Interviewer: The target is an LPS-assembly lipoprotein from Amorphus: MSSPEAQPFSRARTWTRLAAAALVVGFGAAALSGCQVRPLYADLSPGSESSVQAQLKQVSVAGGGGLQMQQFRKELIFRFYGGGSDPTSPLYRLTYTTSSQSASLAVPVQVDEPSAVSTILSVDFALIEISSGLTLLTGTSFASASYDYSSQRFANTRAAEDAQRRVAVSVAQDVANRIAAYFAAAESR

The starting minibinder is: SRKMKKMRKLIEQMRQLAQLIMFMMKVLKKNPGPQSEQMKRLIRQYMRILMKKMQVLRQLARQ

In silico complex, binder last:
């Protein structure tokens, strides 16, 4: 009669080291996030950029459900208000819809390819002038991120949440930059 | 059986990857700007991975 099937556990130790490497990369990226998008419209020219920043502070960001949408919204609010209060009488409203998909990139019997999961977030947005009801700007923004999949469930959950945050922050940065550029272009007319 | 579990898991992963590729093509159609080249490269890479998964599935089915 056949012996119990031998189940190799050595792959788990390799994936643990890959998860640790992913954490180091994530820490390095966080250290770089100290650079703000200020040189274009904030601190390099005090007063000369105040009208774009003032308009960003007048943008009401629509609320939404879901954890990833809340991460996206929090990043927009930080970029628009800089930690200040929501506008009490906003001039503009930003609305958006999100869609997201993920998939494993693993090839189980192929040699030495890391097990990875890819995630992609897409956001359709509209900037609306509240007084007129006119849509001033529309667009679509997307970002992708991936994370290493390990045999350790706790590490996978944290890696997935980090990837979802990374794409949400990236899309929010792009949307904020496009709205700031819209205000800057409108000002120069 | 262990072989059948492996095959079912691989088929499900292939379905999810195909769905991601279709989603990426839909996003690409909406975004003709400069990010479109990065998305095209990712689509090509993921199509190659899908083909590798199909090769593995065929090998498992022959055993």

Where do they meet?

Designer: The binder's two helices lie across target strands that include Ile120 and Phe142, and reach the loop from Leu105 to Val109. All structures and binding effects here are computed predictions, not measurements.

Interviewer: One candidate has glutamate in place of the binder's Gln16, arginine in place of Gln35 and histidine in place of Tyr46. What do those touch?

Designer: On the target, Gln16 grazes Ser102 and Ala103, Gln35 rests on Phe142, and Tyr46 meets Leu105 and hydrogen-bonds to Ser118. The candidate ranks better and becomes the template for further substitutions. Those contacts persist, and Arg35 adds a salt bridge to target Asp174, which may help, though no substitution is isolated.

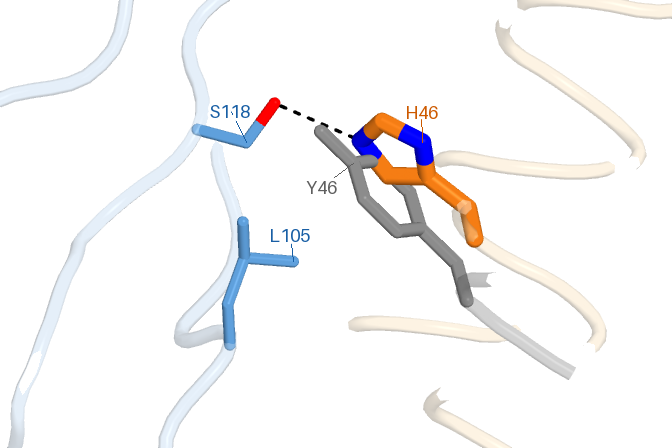
Histidine (orange) in place of Tyr46 (gray), with target Leu105 and Ser118 (blue). Dashes in these pictures mark polar contacts in a single prediction; the text goes by what most predictions agree on, which may be fewer bonds.

Interviewer: What about serine in place of Glu16 and tyrosine in place of Leu20?

Designer: Glu16 is peripheral, while Leu20 sits against target Gln101, Ala103 and Ile120. Predicted affinity is lower. Tyr20 adds hydrogen bonds, but binder Leu17 and Met24 lose their contacts, suggesting that the ring disturbs its neighbours.

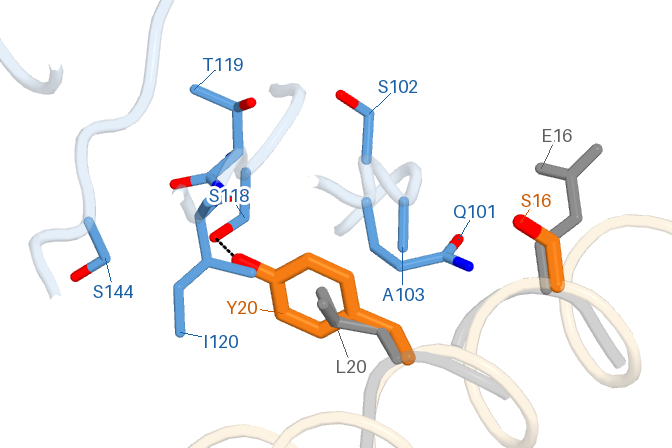
Tyrosine in place of Leu20 and serine in place of Glu16, with target Gln101, Ser118 and Ile120.

Interviewer: And tyrosine in place of Lys30, with leucine in place of Arg35?

Designer: These pair with target Asp124 and Asp174, respectively. The candidate scores far below the template. Tyr30 finds no steady partner and Leu35 keeps only target Phe142, so losing both salt bridges is a likely cause.

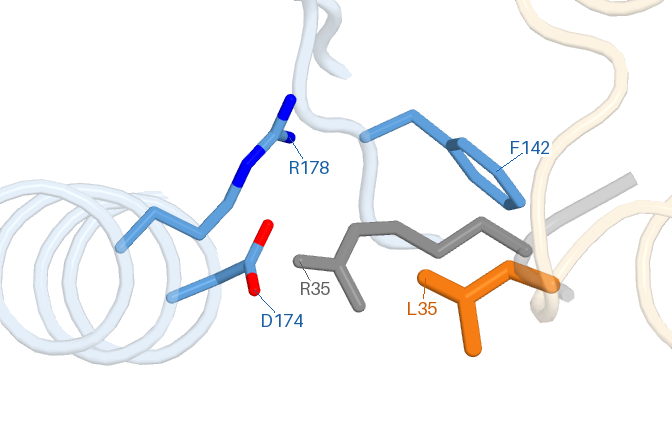
Leucine in place of Arg35, with target Phe142, Asp174 and Arg178.

Interviewer: Phenylalanine in place of Leu20, and arginine in place of Lys52?

Designer: Leu20 lies on the strands, and Lys52 against target Val107. This is predicted to bind worse. Arg52 keeps that contact. Phe20 spreads wider, while binder Met39 replaces Met24 against target Ile120, perhaps a less comfortable fit.

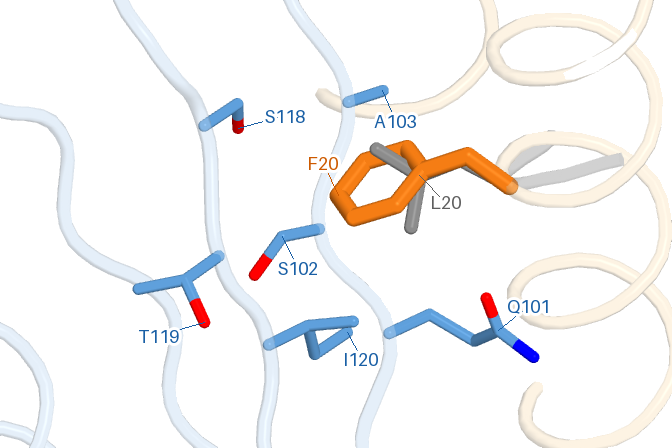
Phenylalanine in place of Leu20, with target Gln101, Ala103 and Ile120.

Interviewer: Leucine in place of Ile49, and serine in place of Lys53?

Designer: Ile49 touches target Leu105, and Lys53 hydrogen-bonds to the backbone of target Ala106. The pair ranks worse. Leu49 additionally reaches target Val107, and Ser53 loses the bond, but the contacts don't settle which matters.

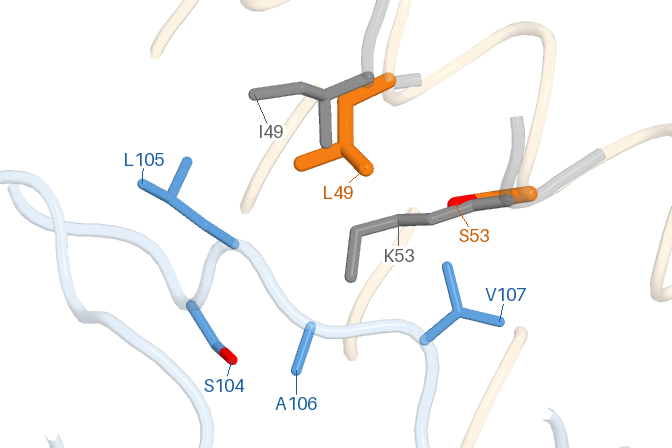
Leucine in place of Ile49 and serine in place of Lys53, with target Leu105, Ala106 and Val107.

Interviewer: Glycine in place of Pro32, and arginine in place of Gln38?

Designer: Pro32, between the helices, has no steady partner, and Gln38 leans on target Phe142. Predicted affinity is higher, making this the template. The pose shifts, and Arg38 both touches Phe142 and hydrogen-bonds to its backbone. That bond may help, as may a more flexible turn.

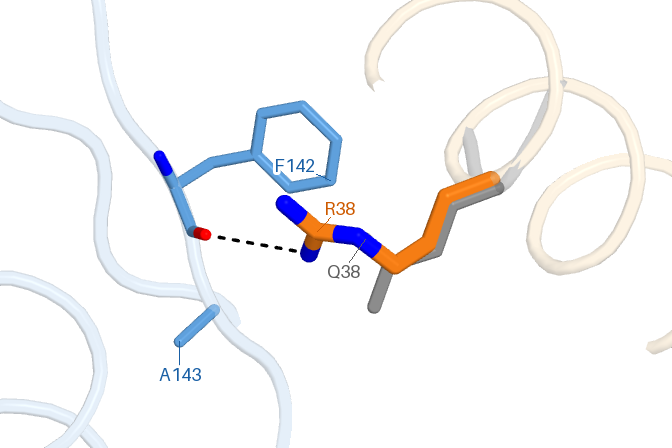
Arginine in place of Gln38, with target Phe142 and Ala143, the old binder overlaid on the new pose.

Interviewer: Glutamine in place of Lys6, isoleucine in place of Met25 and lysine in place of Pro34?

Designer: None consistently touches the target. The candidate scores level with the template, which stays. The replacements make no steady contact either, probably explaining the tolerance.

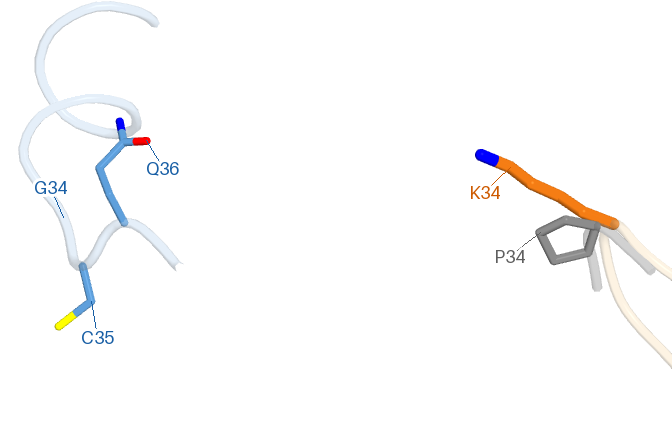
Lysine in place of binder Pro34, with target Gly34, Cys35 and Gln36.

Interviewer: Tyrosine in place of Met14, phenylalanine in place of Leu20 and lysine in place of Gln59?

Designer: Only Leu20 is in the interface, by target Ile120. Predicted affinity is about unchanged, so the template stands. Phe20 again spreads wider, and Glu16 bonds to the backbone of target Ser104, but binder Gln13, Leu42 and His46 lose packing. The gains and losses may cancel.

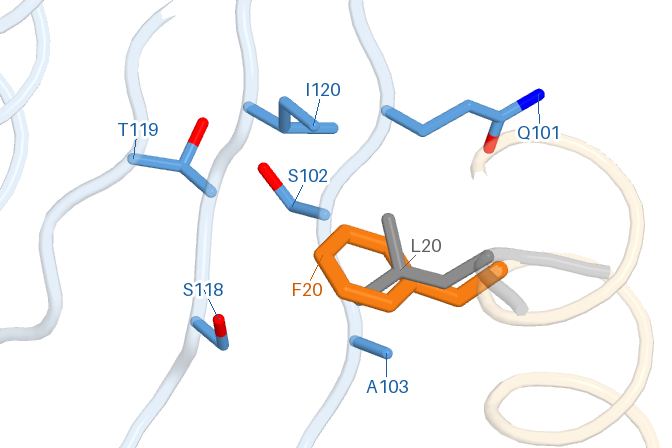
Phenylalanine in place of Leu20, with target Ala103, Ser118 and Ile120.

Interviewer: Valine in place of Ile21, phenylalanine in place of Glu37 and tryptophan in place of Leu42?

Designer: Just Leu42 has a steady partner, target Ser144. This ranks far worse. Trp42 hydrogen-bonds to that serine, but the pose moves and Arg35 loses its packing against target Phe142 and Arg178. Tryptophan may be too bulky here.

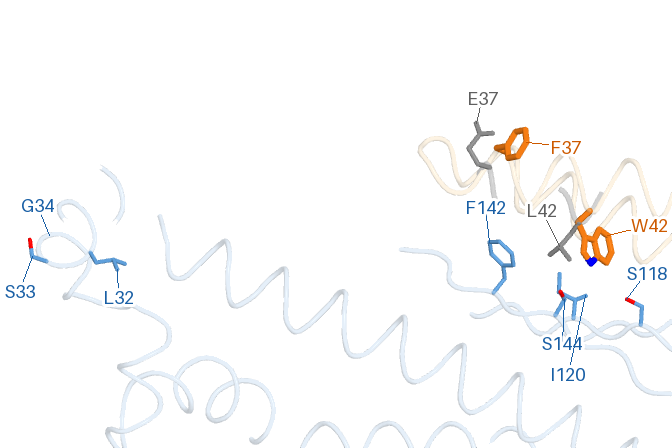
Tryptophan in place of Leu42 and phenylalanine in place of Glu37, with target Phe142 and Ser144.

Interviewer: Arginine in place of Glu16, threonine in place of Val27 and arginine in place of Ile49?

Designer: Glu16 skims the strand, while Val27 and Ile49 cover target Phe142 and Leu105. Predicted affinity is much lower. The replacements keep those partners, but the binder shifts and Arg38 stops resting on Phe142. Polar groups probably suit these hydrophobic spots poorly.

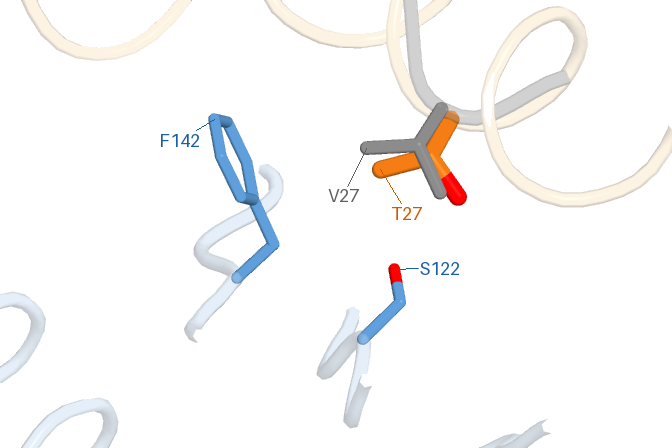
Threonine in place of Val27, with target Ser122 and Phe142, the old binder overlaid on the new pose.

Interviewer: Leucine in place of Met4, leucine in place of Arg35 and aspartate in place of Glu37?

Designer: Only Arg35 engages the target, at Phe142, Asp174 and Arg178. The result scores below the template. Leu35 retains just Phe142, and the lost salt bridge plausibly outweighs any relief from the like charge of Arg178.

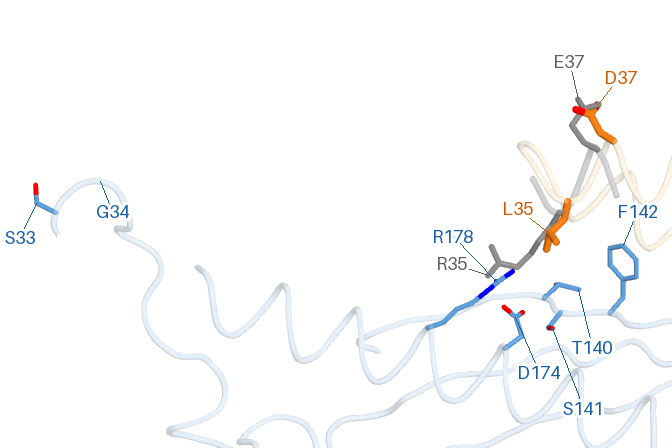
Leucine in place of Arg35 and aspartate in place of Glu37, with target Phe142, Asp174 and Arg178.

Interviewer: Leucine in place of Met14, and threonine in place of Lys53?

Designer: Met14 has no steady partner, while Lys53 meets target Leu105 and Ala106. It ranks about the same, and the template remains. Thr53 lets go, but in a shifted pose Glu16 bonds to the backbone of target Ser104 and Gln13 reaches target Ala106, possibly compensating.

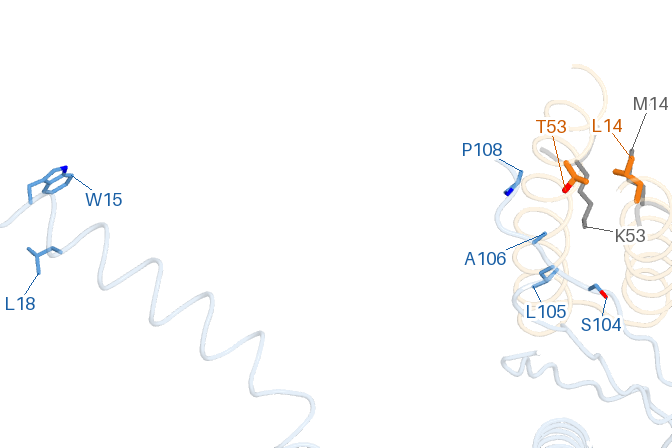
Threonine in place of Lys53 and leucine in place of Met14, with target Leu105, Ala106 and Pro108.

Interviewer: Alanine in place of Glu16, asparagine in place of Arg35 and lysine in place of Arg44?

Designer: Glu16 brushes the target, Arg35 pairs with its Asp174, and Arg44 stays clear. This candidate is predicted to bind worse. Asn35 still touches target Phe142, but being short and neutral it forms no salt bridge, a likely cost.

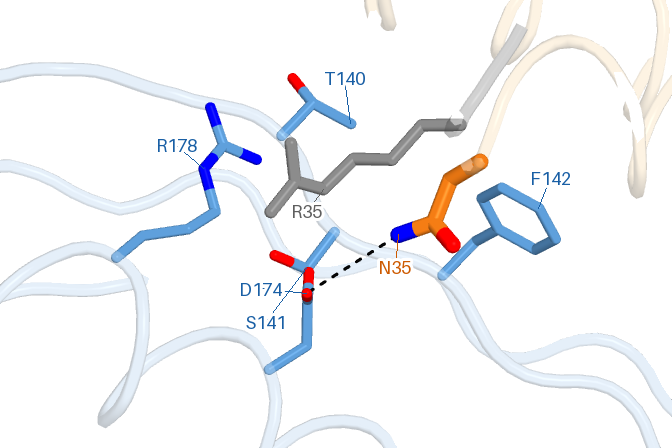
Asparagine in place of Arg35, with target Phe142, Asp174 and Arg178.

Interviewer: Tyrosine in place of Met39, aspartate in place of Lys40 and leucine in place of Arg58?

Designer: Met39 alone contacts the target, at Phe142. The ranking is far worse. Tyr39 keeps that partner, but the pose changes and binder Phe23, Arg38 and Leu42 lose packing. A rigid ring may fit less well than flexible methionine, though the other substitutions could contribute.

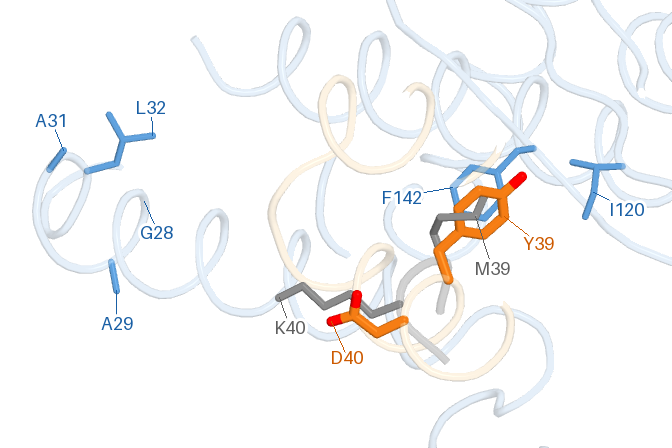
Tyrosine in place of Met39 and aspartate in place of Lys40, with target Ile120 and Phe142.

Interviewer: Valine in place of Ile21, and lysine in place of Arg35?

Designer: Ile21 makes no steady contact, while Arg35 spans target Phe142, Asp174 and Arg178. Predicted affinity drops below the template's. The pose shifts, and Lys35 keeps the salt bridge but no longer lies against Arg178. Arginine's broad, flat tip may matter beyond its charge, although Val21 could also be responsible.

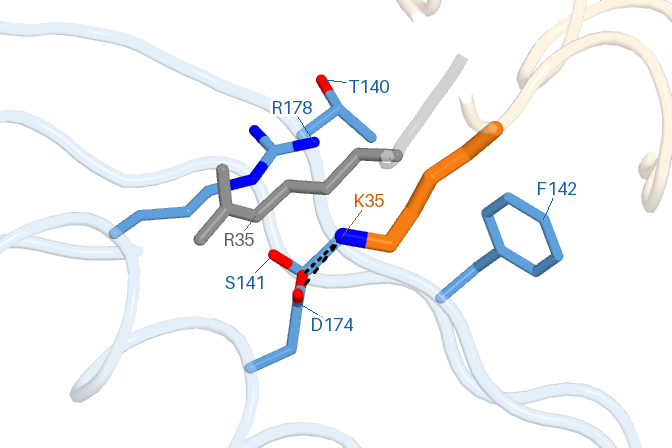
Lysine in place of Arg35, with target Phe142, Asp174 and Arg178.

Interviewer: Which design comes out best?

Designer: The template carrying Glu16, Gly32, Arg35, Arg38 and His46. It ranks far better than the start, with a confidently predicted interface: SRKMKKMRKLIEQMRELAQLIMFMMKVLKKNGGPRSERMKRLIRQHMRILMKKMQVLRQLARQ

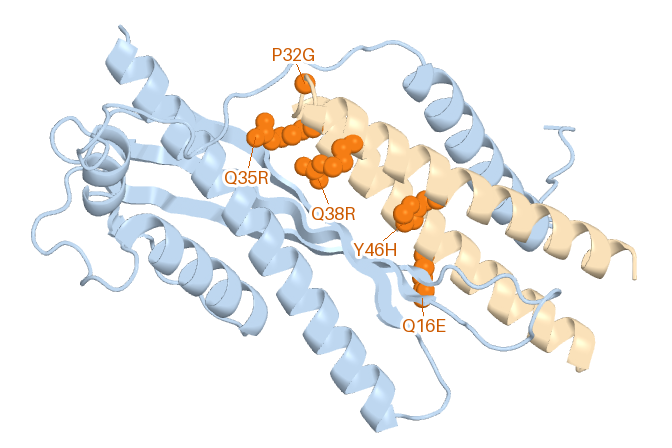
The final complex, with the target pale blue, the binder pale orange and substituted side chains as orange spheres.

Interviewer: What does this target want from a binder?

Designer: The predictions favor a hydrophobic core, with binder Leu20, Phe23 and Met24 over target Ile120, Val27 and Met39 against target Phe142, and Ile49 on target Leu105. Around it, they favor Lys30 and Arg35 pairing with target Asp124 and Asp174, and Arg38 bonding to the Phe142 backbone. Binder position 46 accommodates histidine, bonded to target Ser118.

Rings at binder position 20 bring no predicted gain. Candidates with bulky aromatics at 39 or 42, polar residues at 27 and 49, or a replacement for Arg35 all rank worse. Because substitutions come in groups, each individual preference remains an inference.